# Editing a minibinder against a cupredoxin-like protein

The target is an EfeO-type cupredoxin-like domain-containing protein from a Thermoleophilaceae bacterium.

Target sequence: MRRLLPVLWVVLAALAGCGGDDPPTRTVRVGAGEPVRVSGSEYTFDPGRIIVAGGPARLRVTLDNQGDLAHNIKVLDGDAEIGGLSSFPAGEERTTTVAVEPGRYRLVCTVADHEELGMEGELEVRP

Its binding site consists mostly of loop residues: Tyr43, Asp68, Leu69, Asp79 and the stretch from Thr110 to Asp113. The helical residues His114, Glu116 and Leu117 complete it.

The binder has 68 residues, with two helices joined by a loop.

Starting binder: GSALERALKYYQKKLKKTKKTIKDHKFELKILKPGSKLAKATEKRLKAAIARRKFLRRMVRALKRALA

Co-folded model of the target and the binder:
């Protein structure tokens, strides 16, 4: 019976139309020795937020390019690139190791304007 | 540095980024299916980047003149 009237205007609003609206970011938590796997597509990283328990760490990061375009992933400390991958073709994956101290870092795709279109994320390394 | 020198460095950085974006978009268009939704969007963004490059070149030249 389609008489859930409170659900009716909630259904209209629950057309979570902006797909997890604001930052629709999946967060994963990993230990310091655990590898991290990120999927990339146009124009997102998934997960978009990574929390590493117990830094400093040598973080092994794999980017799986599931898009149609070349992508990369760079780890930034402010404006400084501290590690990451060169761009590579769609349908491939690459792995790099990034030495990280406790702190907050940005993950970005530096191809073209992909960052500005949403291809960015966050890496937090806890003491 | 002076305010003009800081502005010049800012626009030079933006110009360098825009030149790379143009190059990357041209490459993307070589691999995308012509007429696809993604190709059409990329063409639009390429046109915008080319127009932005023209503006940035004028700004950089004007600032260099002001500092000469």
């Amino acid at each position: 019976m389609r008489r859930l009237l409170p659900v009716l205007w909630v259904v209209l609003a629950a057309l979570a139309g902006c797909g997890g609206d604001d930052p629709p970011t999946r967060t994963v938590r990993v230990g310091a020795g655990e590898p991290v796997r990120v999927s990339g597509s146009e124009y997102t990283f998934d997960p978009g937020r990574i929390i590493v328990a117990g830094g400093p760490a040598r973080l092994r990061v794999t980017l799986d390019n599931q898009g149609d375009l070349a992508h990369n992933i760079k780890v930034l400390d402010g404006d400084a690139e501290i590690g990451g991958l060169s761009s590579f073709p769609a349908g491939e994956e690459r792995t790099t190791t990034v030495a990280v101290e406790p702190g907050r870092y940005r993950l970005v795709c530096t191809v073209a304007d992909h960052e500005e279109l949403g291809m960015e994320g966050e890496l937090e390394v806890r003491p | 540095g002076s305010a003009l020198e800081r502005a010049l460095k800012y626009y030079q950085k933006k110009l360098k980024k825009t030149k790379k974006t143009i190059k990357d978009h041209k490459f993307e268009l070589k691999i995308l299916k012509p007429g696809s939704k993604l190709a059409k969007a990329t063409e639009k963004r390429l046109k915008a980047a080319i127009a932005r490059r023209k503006f940035l070149r004028r700004m950089v030249r004007a600032l260099k003149r002001a500092l000469a």

All structures and binding changes here are computed predictions, not laboratory observations. Each candidate is built from the best design so far and compared with it.

## The first helix near His114, and positions outside the interface

The first candidate makes the edit E28Y in the binder's first helix, where Glu28 rests against the target's Leu69 and hydrogen-bonds to its His114. Per the model, E28Y probably lowers affinity sharply. No reliable bound arrangement emerges. A bulky, neutral ring may be a poor substitute for a carboxylate beside the histidine.

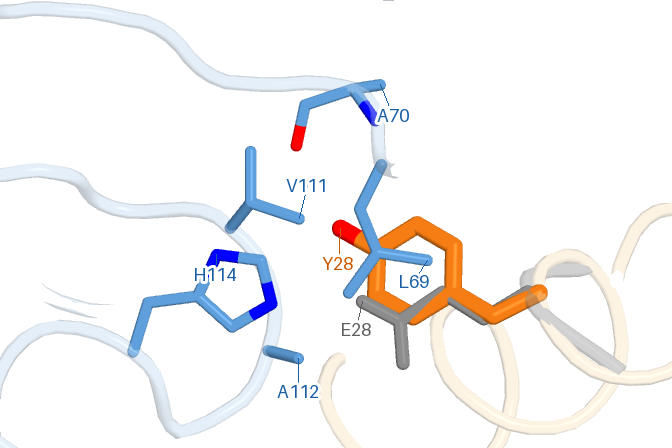
E28Y is overlaid on the earlier pose near target Leu69 and His114, with the old side chain gray, the new one orange and target residues blue. Throughout, dashed lines are the polar contacts of just the one model drawn; some don't hold up in repeat predictions, and the text doesn't count them.

Next comes E43Q, at the binder's Glu43, a second-helix residue with no steady target contact. The variant's predicted interaction keeps about the same strength. Gln43 makes no lasting contact either, so this charge seems to matter little. The edit is not kept.

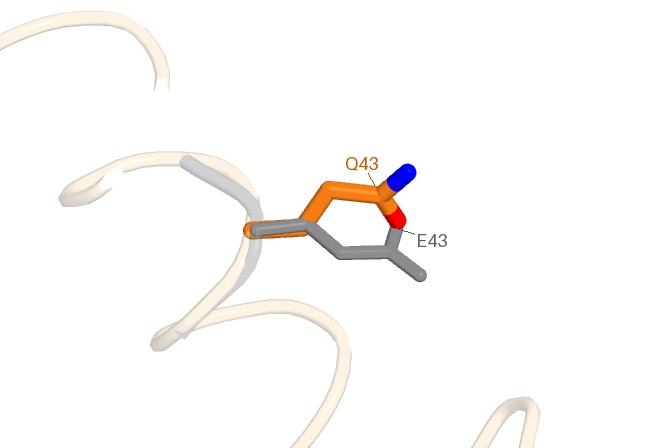
E43Q is shown with no target residue close enough to draw.

E28A shortens the binder's partner for Leu69 and His114 to a methyl group. Once this edit is made, the binder is expected to grip more loosely than the best design so far. Ala28 only grazes Leu69 and loses the hydrogen bond. Since alanine adds no bulk, the result suggests that glutamate's own contacts are useful.

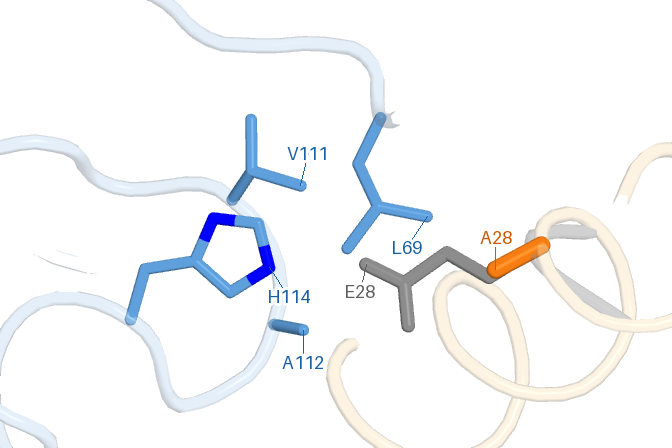
E28A is shown beside target Leu69, Val111, Ala112 and His114.

The next candidate combines I31V, A39Y and A48E. The binder's Ile31, late in the first helix, brushes the target's Asp68 and Leu69, while Ala39 and Ala48 in the second helix have no steady partners. Per the model, the combination probably boosts affinity, and all three edits carry forward. Val31 just brushes Leu69, and Tyr39 and Glu48 form no stable contacts. The contacts do not explain the gain, and no single edit can take credit.

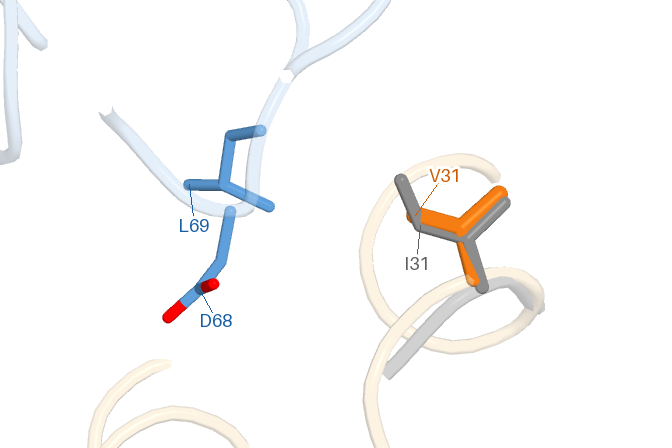
I31V is shown near target Asp68 and Leu69.

F27E replaces the binder's Phe27, a first-helix residue without a steady target contact. The modelled interaction gains strength, making this the best design so far. Glu27 has no regular partner on the target either. Trading a greasy ring for a charged, helix-friendly residue might suit the binder itself, but the contacts offer no explanation.

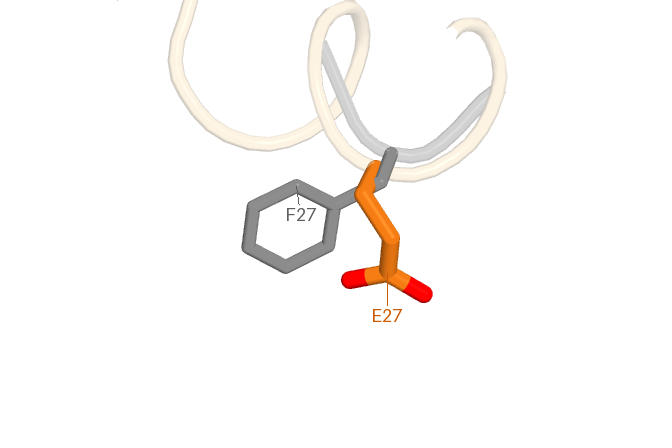
F27E is shown with no target residue within drawing range.

E43Q is now tried on this updated binder, whose Glu43 still lacks a target partner. With the edit made, the predicted grip is about as tight as before. Glutamine again finds no steady contact, and Glu43 stays.

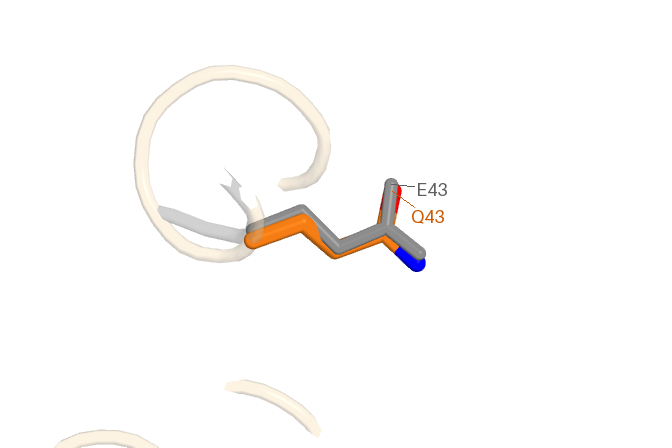
E43Q appears with no target residue near enough to include.

## Facing Leu69 and the loop around Ala112

E28K reverses the charge of the binder residue that meets the target's Leu69 and His114. Per the model, it probably lowers affinity greatly. The binder adopts a different pose, with no steady contact from Lys28. Lysine's ammonium group cannot accept a hydrogen bond, which may be what His114 asks of this position.

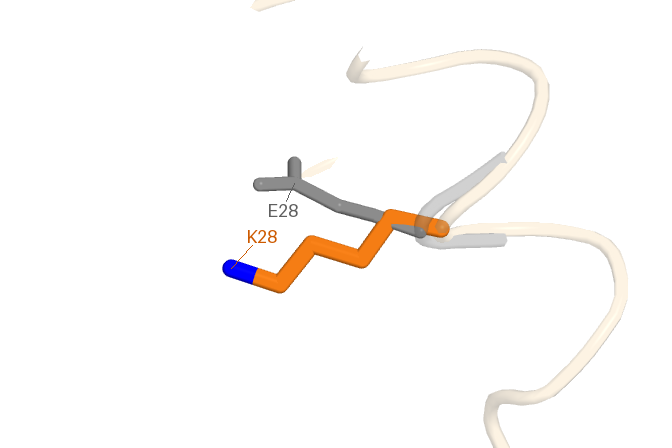
E28K is shown with the old binder laid onto the new pose and no target residue close enough to draw.

K17A, D24E and E28D arrive together in the first helix. The binder's Lys17 and Asp24 both hydrogen-bond to the backbone of the target's Ala112. Asp24 also lies against Val111 and Ala112, and Glu28 meets Leu69 and His114. The variant's computed interaction loses much of its strength, and no dependable pose is found. Losing the lysine's bond or changing the reach of either acid could be responsible, but this candidate cannot separate them.

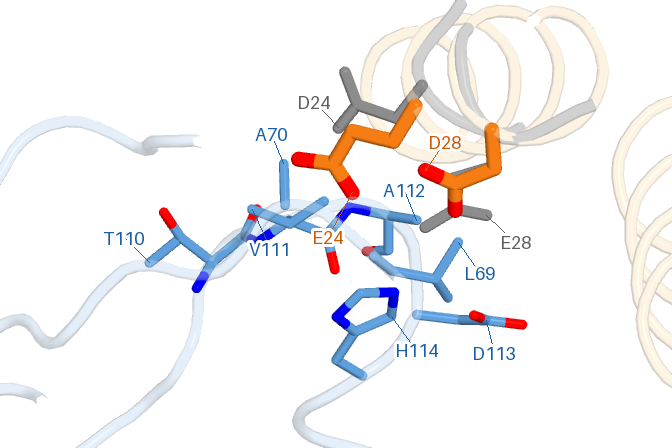
E28D and D24E are overlaid on the earlier pose near target Leu69 and Thr110 through His114.

T42I changes the binder's Thr42, a second-helix residue with no consistent target contact. Once it is made, the binder is predicted to grip more tightly, and this becomes the best design so far. Ile42 settles against the target's Leu69, which the binder's Leu32 and Leu38 also touch. Replacing a hydroxyl with a larger hydrocarbon group likely shields more of that leucine from water.

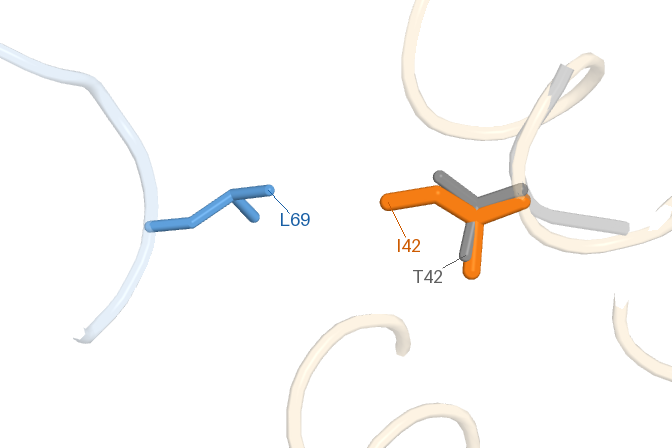
T42I is shown next to target Leu69.

L32A trims the binder's Leu32, which reaches from the connecting loop to the target's Leu69. Per the model, it probably leaves affinity about the same. Ala32 gives up the contact, so the remaining neighbors may cover Leu69 well enough. A visible contact is not always a necessary one. With no gain, Leu32 stays.

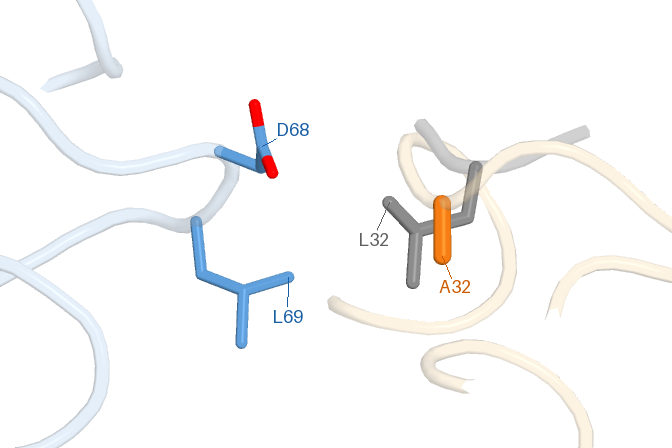
L32A is shown near target Asp68 and Leu69.

E28L puts a hydrophobic side chain where the binder's glutamate touches Leu69 and bonds to His114. The predicted interaction loses a great deal of strength against the best design so far. The pose changes, and Leu28 holds no steady contact. Although leucine might seem a natural partner for Leu69, it offers His114 no hydrogen bond.

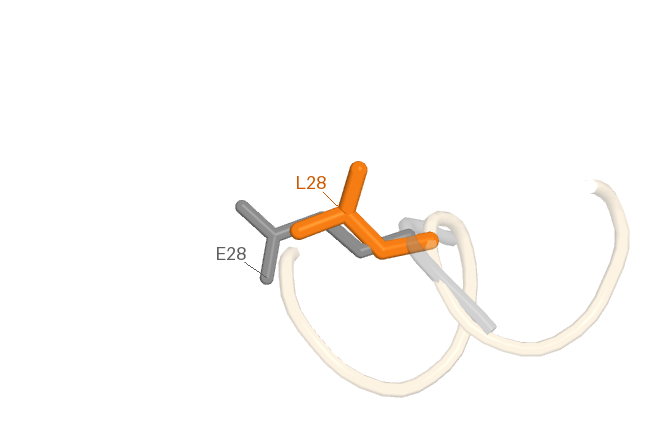
E28L is shown with the old binder superimposed on the new pose and no target residue in range.

## Along the stretch from Thr110 to His114

D24E, now on its own, lengthens the binder acid that lies against the target's Val111 and Ala112 and bonds to the Ala112 backbone. With this edit, the binder is expected to hold about as tightly as before. Glu24 preserves all those contacts, so the site seems to accept a carboxylate at either length. This shifts suspicion for the earlier three-edit loss toward K17A or E28D. Asp24 is retained.

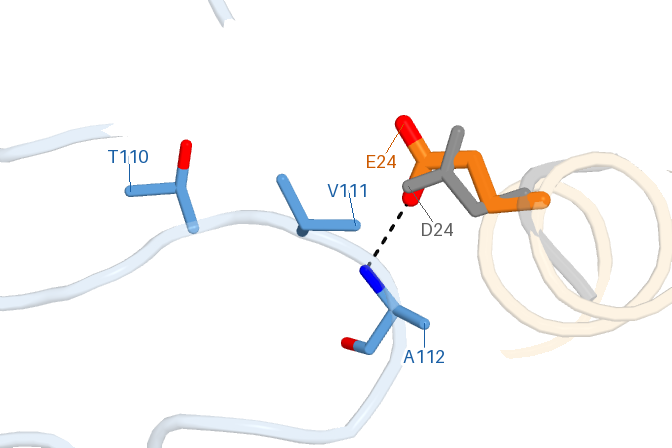
D24E is shown beside target Thr110, Val111 and Ala112.

The next candidate combines K13Y, H25A and R45K. In the binder's first helix, Lys13 grazes the target's Asp79 and His25 hydrogen-bonds to its Asp113. From the second helix, Arg45 presses against Asp113, forms a salt bridge with it and hydrogen-bonds to the target's Tyr43. Per the model, these edits probably cut affinity severely. No trustworthy pose results. Disturbing both partners of Asp113 is a plausible cause, since alanine loses the side-chain hydrogen bond and lysine lacks arginine's broad bonding group, but no edit is isolated.

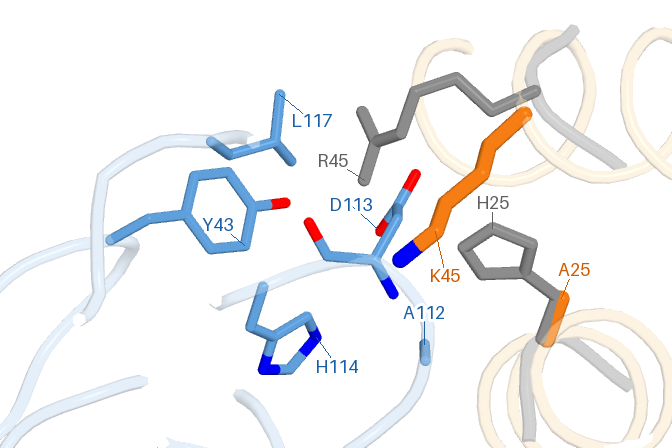
R45K and H25A are overlaid on the earlier pose near target Tyr43, Asp113, His114 and Leu117.

T21I alters the binder's first-helix Thr21, which touches the target's Ala112 and hydrogen-bonds to its backbone. The modelled interaction keeps roughly its strength. Ile21 loses the bond but nestles against both Ala112 and Asp113, so extra packing may offset the missing hydroxyl. The edit is not carried forward.

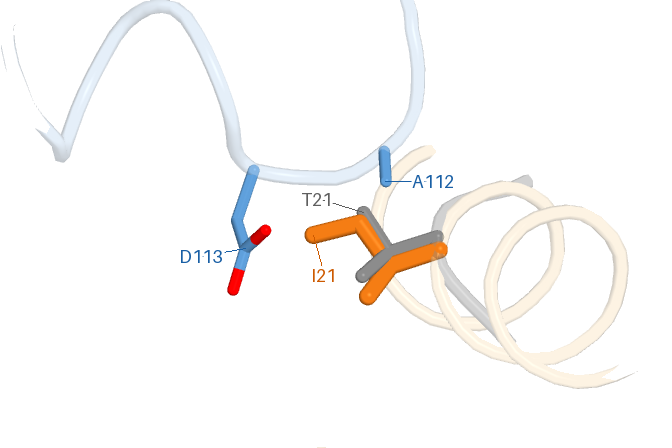
T21I is shown against target Ala112 and Asp113.

E28Y, L32V and I42M together change three binder residues that touch the target's Leu69, with Glu28 also bonding to His114. Once they are made, the binder is predicted to grip far more loosely. It has no convincing pose. E28Y alone had a similar effect on the starting design and could account for this, so little is learned about Val32 or Met42.

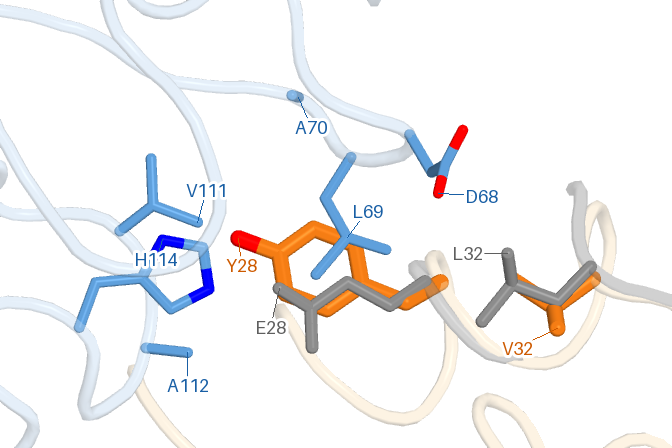
E28Y and L32V are overlaid on the earlier pose near target Asp68, Leu69 and His114.

E28I puts a branched hydrocarbon in place of the binder's glutamate beside Leu69 and His114. Per the model, it probably reduces affinity steeply. The binder docks differently, leaving Ile28 without a steady partner. Every lone replacement here removes the carboxylate, and alanine may cost less because it does not also force an ill-suited group into the space.

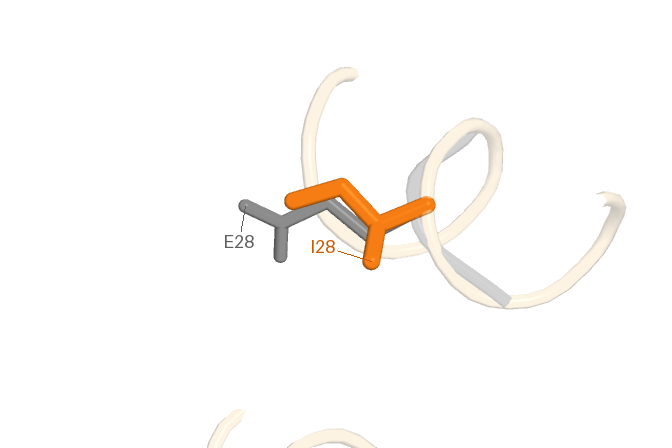
E28I is shown with the old binder laid onto the new pose and no target residue near enough to draw.

## The Ala112 backbone and the acidic residues Asp113 and Asp79

T21V, D24M and R45D come as a set. The binder's Thr21 and Asp24 both touch Ala112 and bond to its backbone, Asp24 also meets Val111, and Arg45 engages the target's Tyr43 and Asp113. The computed interaction is far weaker than that of the best design so far, with no reliable pose. Asp45 could repel Asp113, and the other edits remove two hydrogen-bonding groups. Their shares of the loss are unknown.

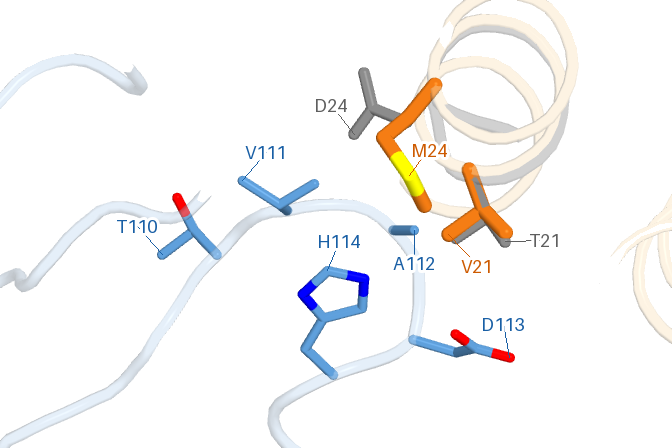
D24M and T21V are overlaid on the earlier pose beside target Thr110 through His114.

K13L replaces the binder's Lys13, which makes only glancing contact with the target's Asp79. With it in place, the expected grip is about unchanged. Leu13 has no steady contact, suggesting that the lysine's brush with the acid contributes little. Lys13 stays.

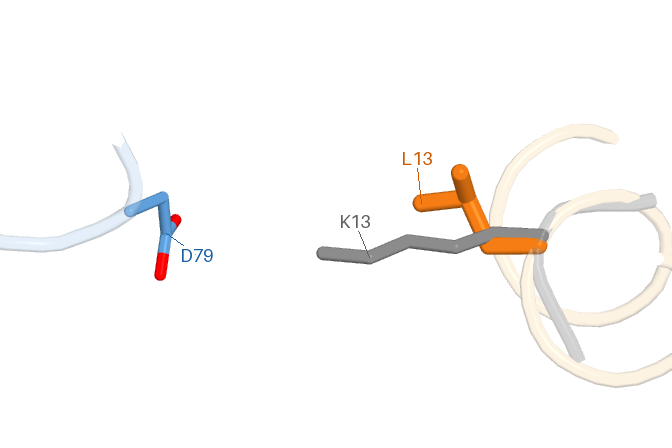
K13L is shown near target Asp79.

D24N swaps acid for amide where the binder's Asp24 meets Val111 and Ala112 and bonds to the Ala112 backbone. Per the model, it probably lowers affinity by a wide margin. Yet Asn24 retains the same contacts, so they do not explain the loss. Because glutamate is tolerated here, the negative charge may be what matters, perhaps by strengthening the bond to a backbone NH.

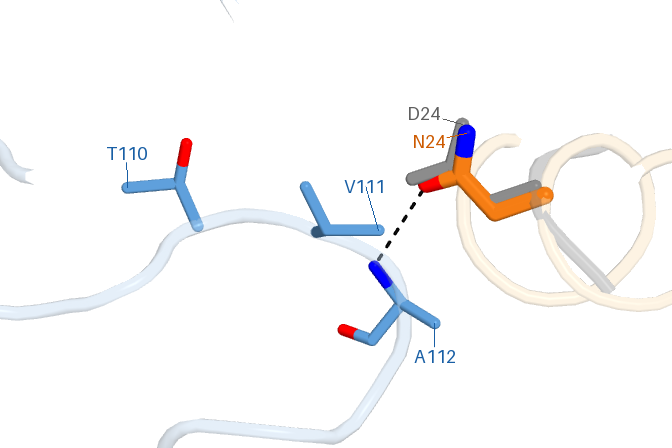
D24N is shown beside target Thr110, Val111 and Ala112.

## What this target asks of a binder

The best design overall carries F27E, I31V, A39Y, T42I and A48E. It is predicted to bind far better than the starting design, and its interface is modelled with confidence.

Final binder: GSALERALKYYQKKLKKTKKTIKDHKEELKVLKPGSKLYKAIEKRLKEAIARRKFLRRMVRALKRALA

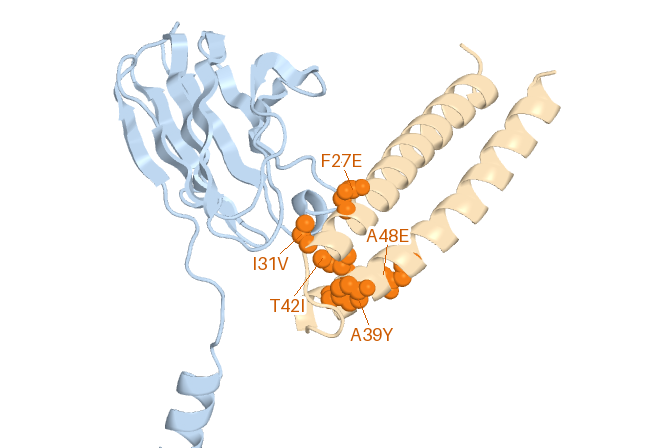
The final complex shows the target in pale blue, the binder in pale orange and the side chains that differ from the start as orange spheres.

The predictions favor two acids on the binder's first helix: glutamate at 28, facing the target's His114 and Leu69, and aspartate or glutamate at 24, facing the Ala112 backbone. They also favor hydrophobic cover for Leu69, supplied by Ile42 alongside Leu38 and the more dispensable Leu32.

The binder's His25 and Arg45 hold the target's Asp113, and Arg45 also reaches Tyr43. Lys17 and Lys20 bond to the backbones of Ala112 and Thr110, respectively. These look worth keeping, although Lys20 is untested and the others are changed only in combinations. Position 21 accepts threonine or isoleucine, and binder positions 13 and 43 tolerate the substitutions tried. Away from the main contacts, the model prefers Glu27 and the grouped Val31, Tyr39 and Glu48, for unclear reasons.

The predictions argue against replacing Glu28, especially with a bulky or positive residue, and against neutralizing position 24. More tentatively, they warn against disturbing the partners of Asp113.